A surface crowded with lysines and glutamates, with only scattered nonpolar side chains between them, asks a binder to match charges of both signs while covering small hydrophobic patches. That is the problem at this helix-and-strand site on an ArsR family DNA-binding transcriptional regulator from Oceanotoga teriensis.

Target sequence: MLIINKNILKKLKAISHEERLNILKTLIKEPTCVCELNKNSNYSQPNLSKHLKILKDADIIDYKKEGNKVIYFIIDKKIIEVLKILSI

Starting antibody Fv: VH: QVQLVQSGGGVVQPRRSLRLSCAASGFDIEYDGLHWVRQAPGKGLEWVAVILGGLGDKYYADSVKGRFTVSRDNSKNTLYLQMNSLRAEDTSVYYCARPGYDDEGRPLSYNALDTWGQGTLVTVSS VL: QPVLTQPPSASGSPGQRVTISCSGSSSNIGSRDVNWYQQLPGTAPKLLIYSDNKRPSGVPDRFSGSKSGTSASLAISGLQSEDEAVYYCAARDRSLGPALVFGGGTKLTVL

A model of the two together, with the target as the first chain:
């Protein structure tokens, strides 16, 4: 019997979106503030916040507040390796 | 425990080549932006190049573009700077540097260089 | 080419407070984090201040940073002889991507 880890399934669902993949491509390069993520996307700030929350709730990314800036970074190195294998 | 140990400097003639090495320990170089910064004798700091995390996008100062190449070997955990067509004005101490992390393991900032190598002198003279 | 301007030198007596300025533009200091580095003679630079006003672990609280508009300032209170060094500000610029721009450095002399 094949058992699927629900945490892994949540992560796979979280990365299965074009805009969330674009966010991850930026964050794999370096930690990035919300202001910079907005400049490189096709979405408004409310939509960006929704996508960031989905990725954070899946434990793929986290953030740190630095004064009035919010800096996001990747915490799941396995997801980085998956993205590299898939040539994303 | 995070450490950057440099090697590969020396005295070379103009128009020759030299490769600098920067061996990392305590972290995987694949996931961080890694910088080269140089300092000519008696002068200030000058940013030279970076290789970004993950895909390894590379950026260069205009003064070295087309002559220098930054690269990394993830299996050796080592950063390189290949310097071709060297000129007298390239004479400098070269540093490799890495962004820092706080006590909780979170990044300090995307441009705050906290770990520095010891520096490698490159002298270009005829 | 963006420029961060620092005075070439500064001085103070032990126990006094000294400030070092760093002047830029809206495309760098005005919109991006300012970091400060200390370089003691013959050594690699050391990160002293990041994100305008934060201290890394191990940096004494007599070092402080601030920013207003397009200018940043490093303040050193309770000046000590070991503070004699060259101090650099640094920031990114909107026109240069991930490149770093360093100020020209300020040589601090403790009298």
């Amino acid at each position: 019997m094949l058992i699927i880890n629900k945490n892994i399934l949540k992560k796979l669902k979280a990365i299965s979106h074009e805009e969330r993949l674009n966010i991850l491509k930026t964050l794999i390069k370096e930690p990035t503030c919300v202001c910079e993520l907005n400049k490189n996307s096709n979405y408004s700030q409310p939509n960006l916040s929704k996508h960031l929350k989905i990725l954070k709730d899946a434990d793929i990314i986290d953030y740190k507040k630095e004064g009035n800036k919010v800096i996001y970074f990747i915490i799941d190195k396995k997801i980085i390796e998956v993205l590299k294998i898939l040539s994303i | 425990q995070v450490q950057l140990v440099q090697s590969g400097g020396g005295v070379v003639q103009p128009r020759r080549s030299l490769r600098l090495s920067c061996a990392a320990s305590g972290f995987d170089i694949e996931y961080d932006g890694l910088h080269w910064v140089r300092q000519a004798p008696g002068k200030g700091l000058e940013w030279v190049a970076v290789i970004l995390g993950g895909l390894g996008d590379k950026y260069y100062a205009d003064s070295v573009k087309g002559r220098f190449t930054v690269s990394r070997d993830n299996s050796k955990n080592t950063l390189y700077l290949q310097m071709n067509s060297l000129r007298a004005e390239d004479t400098s101490v070269y540093y490799c540097a890495r962004p820092g992390y706080d006590d909780e393991g979170r990044p300090l900032s995307y441009n705050a260089l906290d770990t520095w190598g010891q520096g490698t002198l490159v002298t270009v003279s005829s | 080419q963006p420029v961060l301007t620092q005075p070439p030198s500064a001085s103070g007596s032990p126990g006094q407070r000294v400030t070092i300025s760093c002047s830029g533009s809206s495309s760098n200091i005005g919109s991006r984090d300012v970091n400060w580095y200390q370089q003691l003679p013959g050594t690699a630079p050391k990160l002293l201040i990041y994100s305008d006003n934060k201290r890394p672990s191990g940096v004494p609280d007599r070092f402080s940073g601030s920013k207003s508009g397009t200018s940043a300032s490093l303040a050193i209170s309770g000046l000590q002889s070991e503070d004699e060094a060259v101090y650099y500000c640094a920031a990114r610029d909107r026109s240069l991507g991930p490149a770093l721009v360093f100020g020209g450095g300020t040589k601090l002399t403790v009298l």

All structures and binding effects here come from computation, not experiment. Residues are numbered sequentially along each chain, not by an antibody scheme.

## Mutant 1: three loops

Heavy-chain G33->A + heavy-chain P99->L + light-chain L100->Y is expected to raise affinity for the target. Heavy-chain L99 rests against target P31, where proline had no lasting contact. Heavy-chain A33 grazes target E30 as well as K29, and light-chain position 100 still has no steady partner. Elsewhere, heavy-chain L55 settles against target K84, and light-chain D33 against target K69. Added nonpolar contact may explain the gain, though no mutation is isolated. All three carry forward.

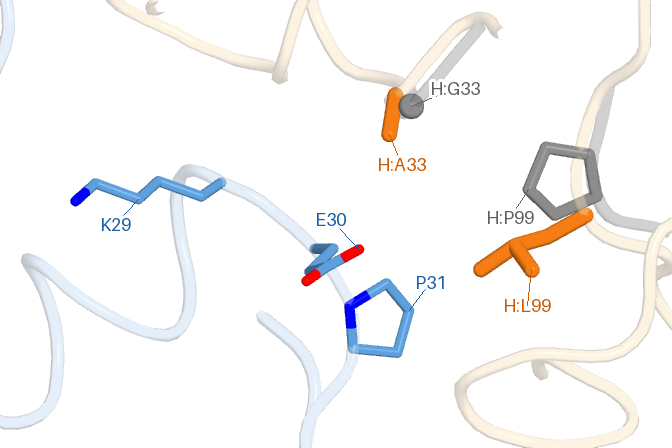
Heavy-chain G33->A + P99->L near target K29, E30 and P31, with old side chains gray, new ones orange and target residues blue. Each close-up shows one of several predicted models, with close polar atoms joined by dashes; a bond that most other predictions lack is treated as absent in the text.

## Mutant 2: alanine in CDR-L1

Per the model, light-chain R32->A probably impairs recognition severely. The arginine forms a salt bridge with target E36, despite lying near the like-charged target K39. The mutant cannot be placed reliably, but alanine presumably offers that glutamate no polar partner.

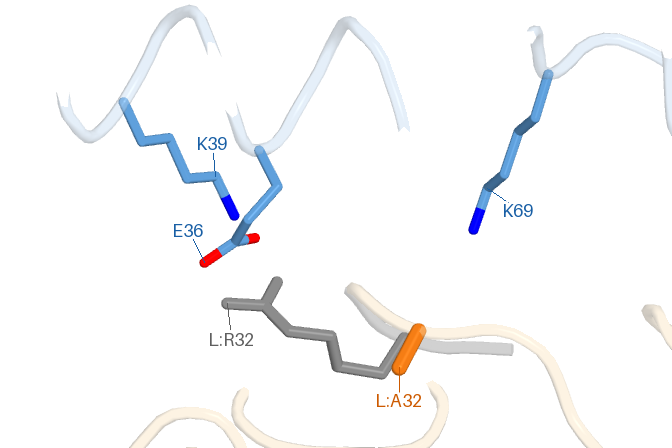
Light-chain R32->A near target E36, K39 and K69.

## Mutant 3: aspartate in CDR-H2

Once heavy-chain G54->D is made, the binder is predicted to grip far more loosely than the running best. The glycine only brushes target I28 and K84. No dependable complex emerges, perhaps because a carboxylate is costly to bury beside the isoleucine.

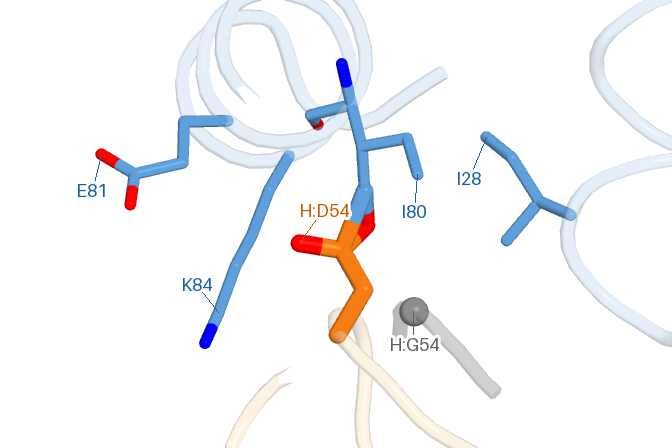
Heavy-chain G54->D near target I28, I80, E81 and K84.

## Mutant 4: arginine in CDR-L2

Predicted binding by the light-chain S51->R mutant falls far behind that of the running best. The serine hydrogen-bonds to target E66. Arginine could in principle pair with that acid, but may be too large here; its actual contacts are unresolved.

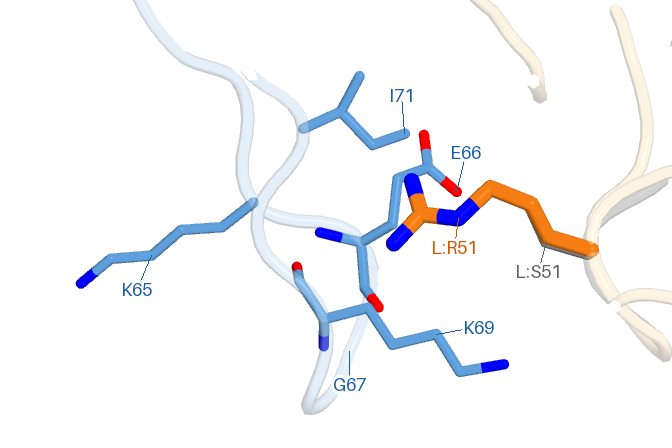
Light-chain S51->R, overlaid on the earlier pose, near target K65, E66, G67, K69 and I71.

## Mutant 5: CDR-H3 and CDR-L2

Heavy-chain L99->M + heavy-chain L108->Y + heavy-chain S109->K + light-chain S51->Y leaves a much weaker predicted binder. Beforehand, heavy-chain L99 covers target P31, light-chain S51 bonds to target E66, and the other two skim the surface around target I71. Bulkier side chains may crowd the interface, but no trustworthy structure confirms this.

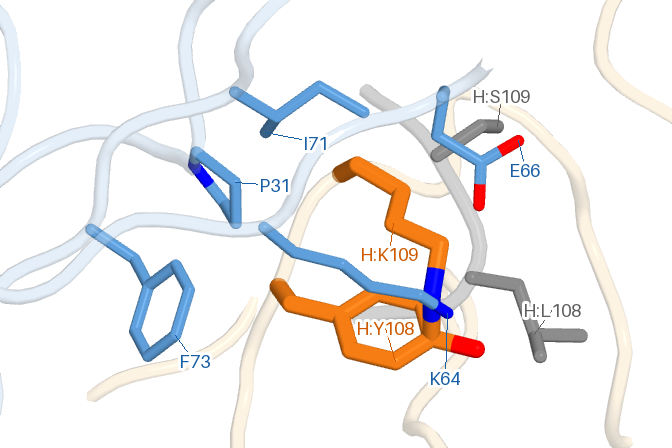
Heavy-chain L108->Y + S109->K, overlaid on the earlier pose, near target P31, K64, E66, I71 and F73.

## Mutant 6: alanine in CDR-H2

The computed outcome of heavy-chain G54->A is improved engagement. The new methyl group nestles against target I28 and K84, which glycine hardly reaches, and heavy-chain Y110 gains contact with target I71. Given the aspartate result, this spot seems to suit a small nonpolar group. This mutant becomes the running best.

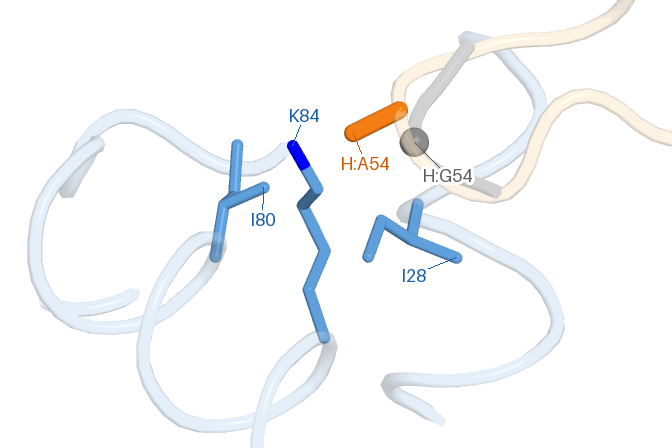
Heavy-chain G54->A near target I28, I80 and K84.

## Mutant 7: aromatics, valine and proline

Heavy-chain Y31->W + heavy-chain L55->V + heavy-chain D57->P + light-chain R94->Y is expected to lower affinity sharply. In the running best, heavy-chain Y31 hydrogen-bonds to target E81, heavy-chain L55 lies against target I28 and K84, and heavy-chain D57 pairs with target K29. The new arrangement is uncertain, but disturbing these may outweigh any relief from removing light-chain R94's charge near target K39.

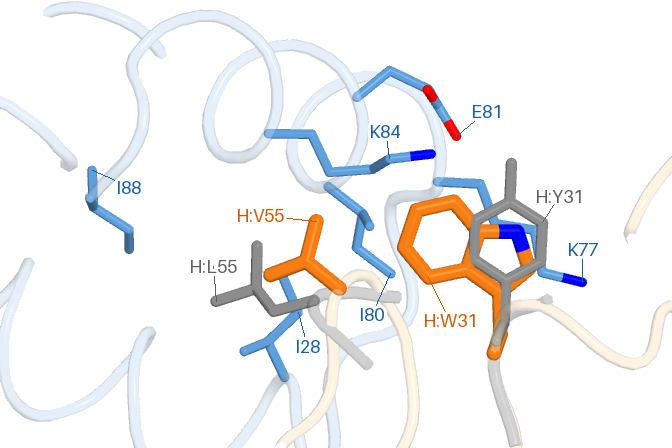
Heavy-chain Y31->W + L55->V, overlaid on the earlier pose, near target I28, K77, I80, E81, K84 and I88.

## Mutant 8: valine in CDR-L1

Per the model, light-chain D33->V probably impairs recognition. Valine still leans on target K69 but cannot form aspartate's salt bridge, suggesting that the charge helps in this background. The aspartate stays.

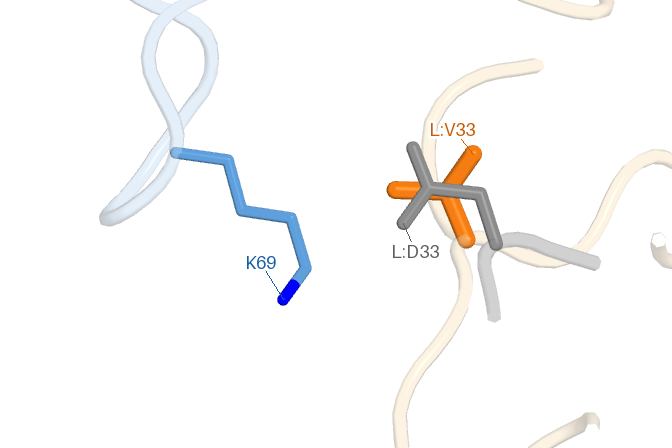
Light-chain D33->V beside target K69.

## Mutant 9: glutamines and isoleucine

With heavy-chain L52->Q + heavy-chain L55->I + light-chain D33->Q + light-chain K54->Q, the modelled grip is far looser than that of the running best. The leucines cover target K29, I28 and K84, light-chain D33 pairs with target K69, and light-chain K54 grazes target E66. Altered packing and lost charge are plausible causes, although the mutant's placement is unclear.

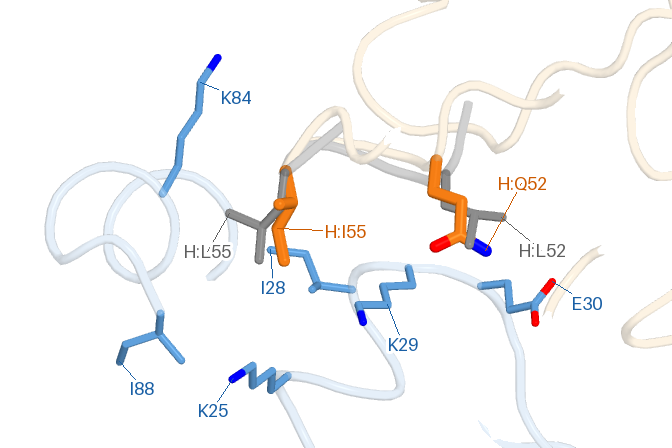
Heavy-chain L55->I + L52->Q near target K25, I28, K29, E30, K84 and I88.

## Mutant 10: polar heavy-chain swaps

Predicted binding by the heavy-chain L52->D + L108->Q + D57->Q mutant trails the running best by a wide margin. Target K29 ordinarily receives nonpolar contact from heavy-chain L52 and a countercharge from heavy-chain D57, while heavy-chain L108 is peripheral. No convincing complex forms, so relocating the acid may fail to replace that arrangement.

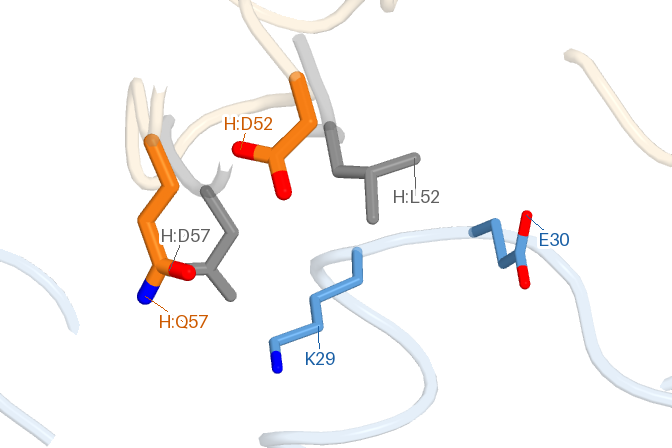
Heavy-chain L52->D + D57->Q near target K29 and E30.

## Mutant 11: two tyrosines and an arginine

Heavy-chain Y31->L + heavy-chain R106->E + light-chain Y50->F yields a far weaker binder in the model, with no settled pose. Leucine lacks the hydroxyl that could bond to target E81, and reversing the arginine's charge may turn its salt bridge with target D62 into repulsion. Light-chain Y50, a framework residue, only brushes target E66.

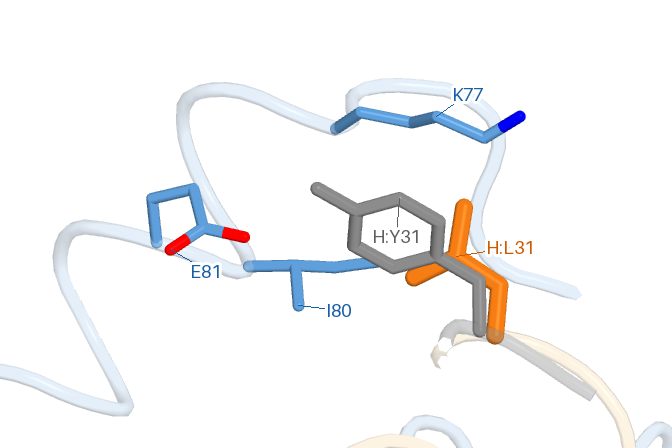
Heavy-chain Y31->L, overlaid on the earlier pose, near target K77, I80 and E81.

## Mutant 12: both CDR3 loops

The predicted outcome of heavy-chain L99->I + heavy-chain L108->Q + light-chain R92->H is a large loss of engagement. Light-chain R92 forms a salt bridge with target E30, which a shorter, mostly neutral histidine is unlikely to keep. Isoleucine may also fit target P31 differently. The mutant's own contacts remain unknown.

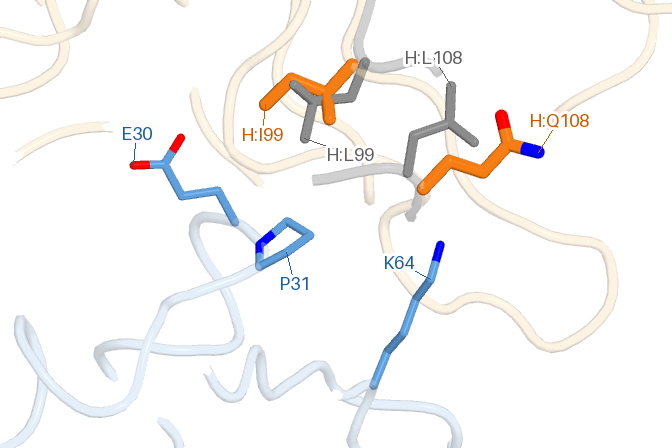
Heavy-chain L108->Q + L99->I, overlaid on the earlier pose, near target E30, P31 and K64.

## Mutant 13: leucines and aromatics

Heavy-chain E30->L + heavy-chain Y31->L + heavy-chain L55->F + light-chain R92->Y is expected to lower affinity greatly. These mutations remove the salt-bridge partners of target K84 and E30, along with the hydrogen-bond donor to target E81. No reliable pose results, and extra hydrophobicity apparently does not compensate.

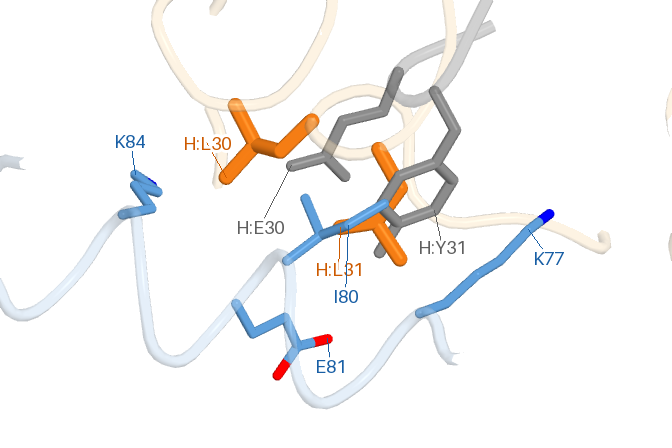
Heavy-chain Y31->L + E30->L near target K77, I80, E81 and K84.

## Mutant 14: aromatics and asparagine

Per the model, heavy-chain Y31->W + heavy-chain L52->F + heavy-chain D102->N + light-chain Y50->F probably impairs recognition heavily. Asparagine removes the charge that pairs with target K64, while the bulkier heavy-chain rings may sit poorly against target K77, I80 and K29. Without a credible structure, these remain guesses.

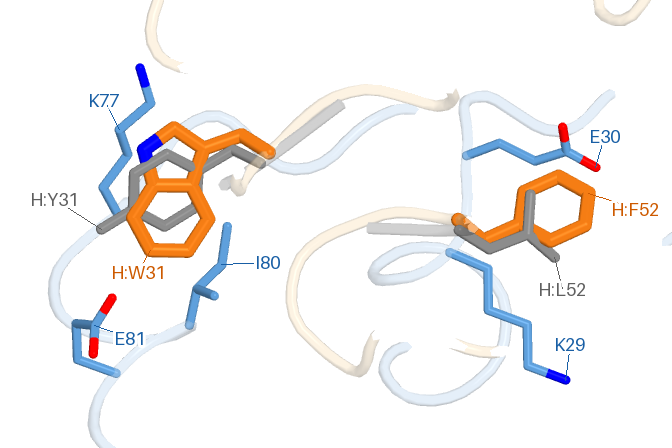
Heavy-chain Y31->W + L52->F, overlaid on the earlier pose, near target K29, E30, K77, I80 and E81.

## Mutant 15: both CDR1 loops and CDR-L2

Once heavy-chain D32->E + heavy-chain L34->M + light-chain R32->Y + light-chain D52->N is made, the binder is predicted to grip more tightly than the running best. Light-chain Y32 hydrogen-bonds to target E36 in place of the salt bridge. Unlike alanine, it keeps a polar link, and it may also ease repulsion from target K39. The other three positions make no lasting contact before or after, but could act indirectly. The gain comes even though light-chain D33 loses its salt bridge to target K69. All four mutations carry forward.

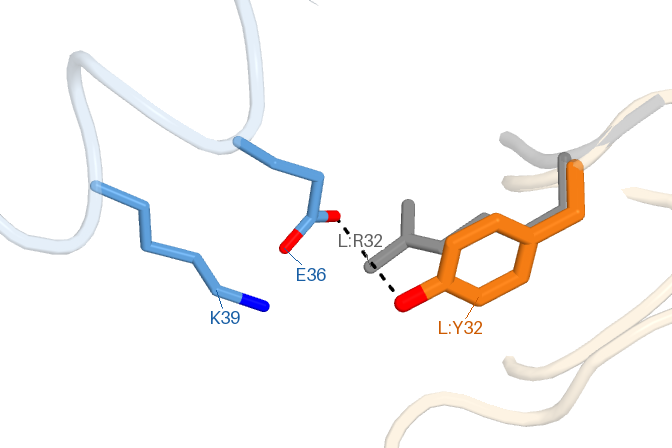
Light-chain R32->Y near target E36 and K39.

## Mutant 16: leucine, asparagine and proline

Computed binding by the heavy-chain Y31->L + heavy-chain Y110->N + light-chain R92->P mutant lags far behind the running best. Heavy-chain Y31 had engaged target K77, I80 and E81, heavy-chain Y110 target K69 and I71, and light-chain R92 target E30. The mutant finds no clear position, plausibly because several anchors change together.

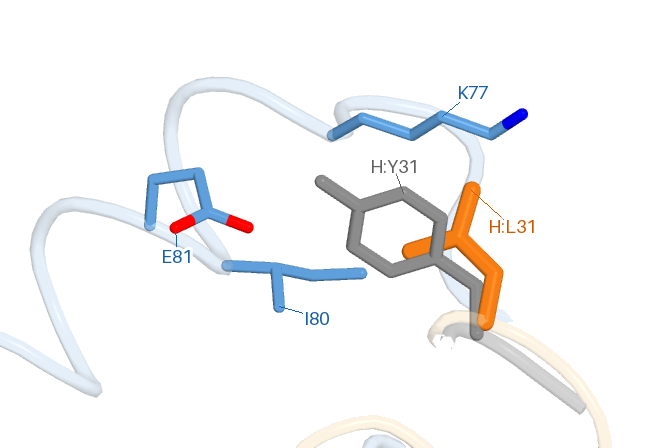
Heavy-chain Y31->L, overlaid on the earlier pose, near target K77, I80 and E81.

## What the predictions favor

The overall best is mutant 15, which includes the mutations of mutants 1 and 6. It has a confidently modelled interface and is predicted to bind far better than the start.

Final sequence: VH: QVQLVQSGGGVVQPRRSLRLSCAASGFDIEYEAMHWVRQAPGKGLEWVAVILGALGDKYYADSVKGRFTVSRDNSKNTLYLQMNSLRAEDTSVYYCARLGYDDEGRPLSYNALDTWGQGTLVTVSS VL: QPVLTQPPSASGSPGQRVTISCSGSSSNIGSYDVNWYQQLPGTAPKLLIYSNNKRPSGVPDRFSGSKSGTSASLAISGLQSEDEAVYYCAARDRSLGPAYVFGGGTKLTVL

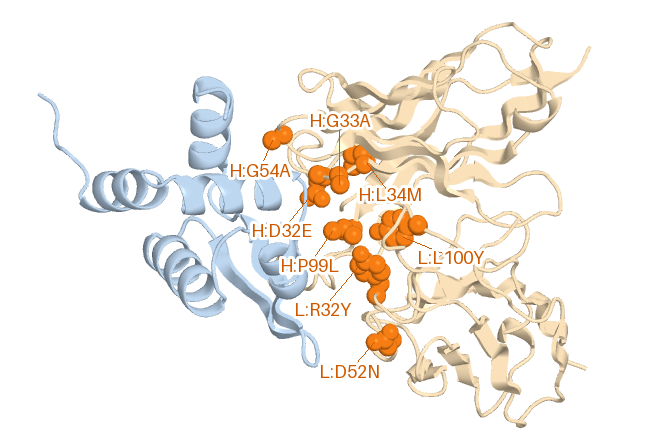
The whole final complex, with the target pale blue, the binder pale orange and side chains that differ from the start as orange spheres.

The predictions favor matching charges locally. Heavy-chain acids D28, E30, D57 and D102 meet target K77, K84, K29 and K64, respectively, while heavy-chain R106 and light-chain R92 meet target D62 and E30. Tyrosines at heavy-chain 31 and light-chain 32 hydrogen-bond to target E81 and E36.

Between these, the predictions favor close nonpolar contact: heavy-chain L52 and L55 on target K29 and I28, heavy-chain L99 and P107 around target P31, and heavy-chain Y110 over target K69 and I71. Heavy-chain G53 and P107 add backbone hydrogen bonds to target K29 and K64. Alanine is preferred at heavy-chain 54, although its packing is not among the final design's main contacts.

Single mutations argue against aspartate at heavy-chain 54, alanine at light-chain 32, arginine at light-chain 51 and, less strongly, valine at light-chain 33. Every mutant replacing heavy-chain Y31, heavy-chain L52, heavy-chain L55 or light-chain R92 is predicted to bind far worse, so these are best retained, though none is tested alone.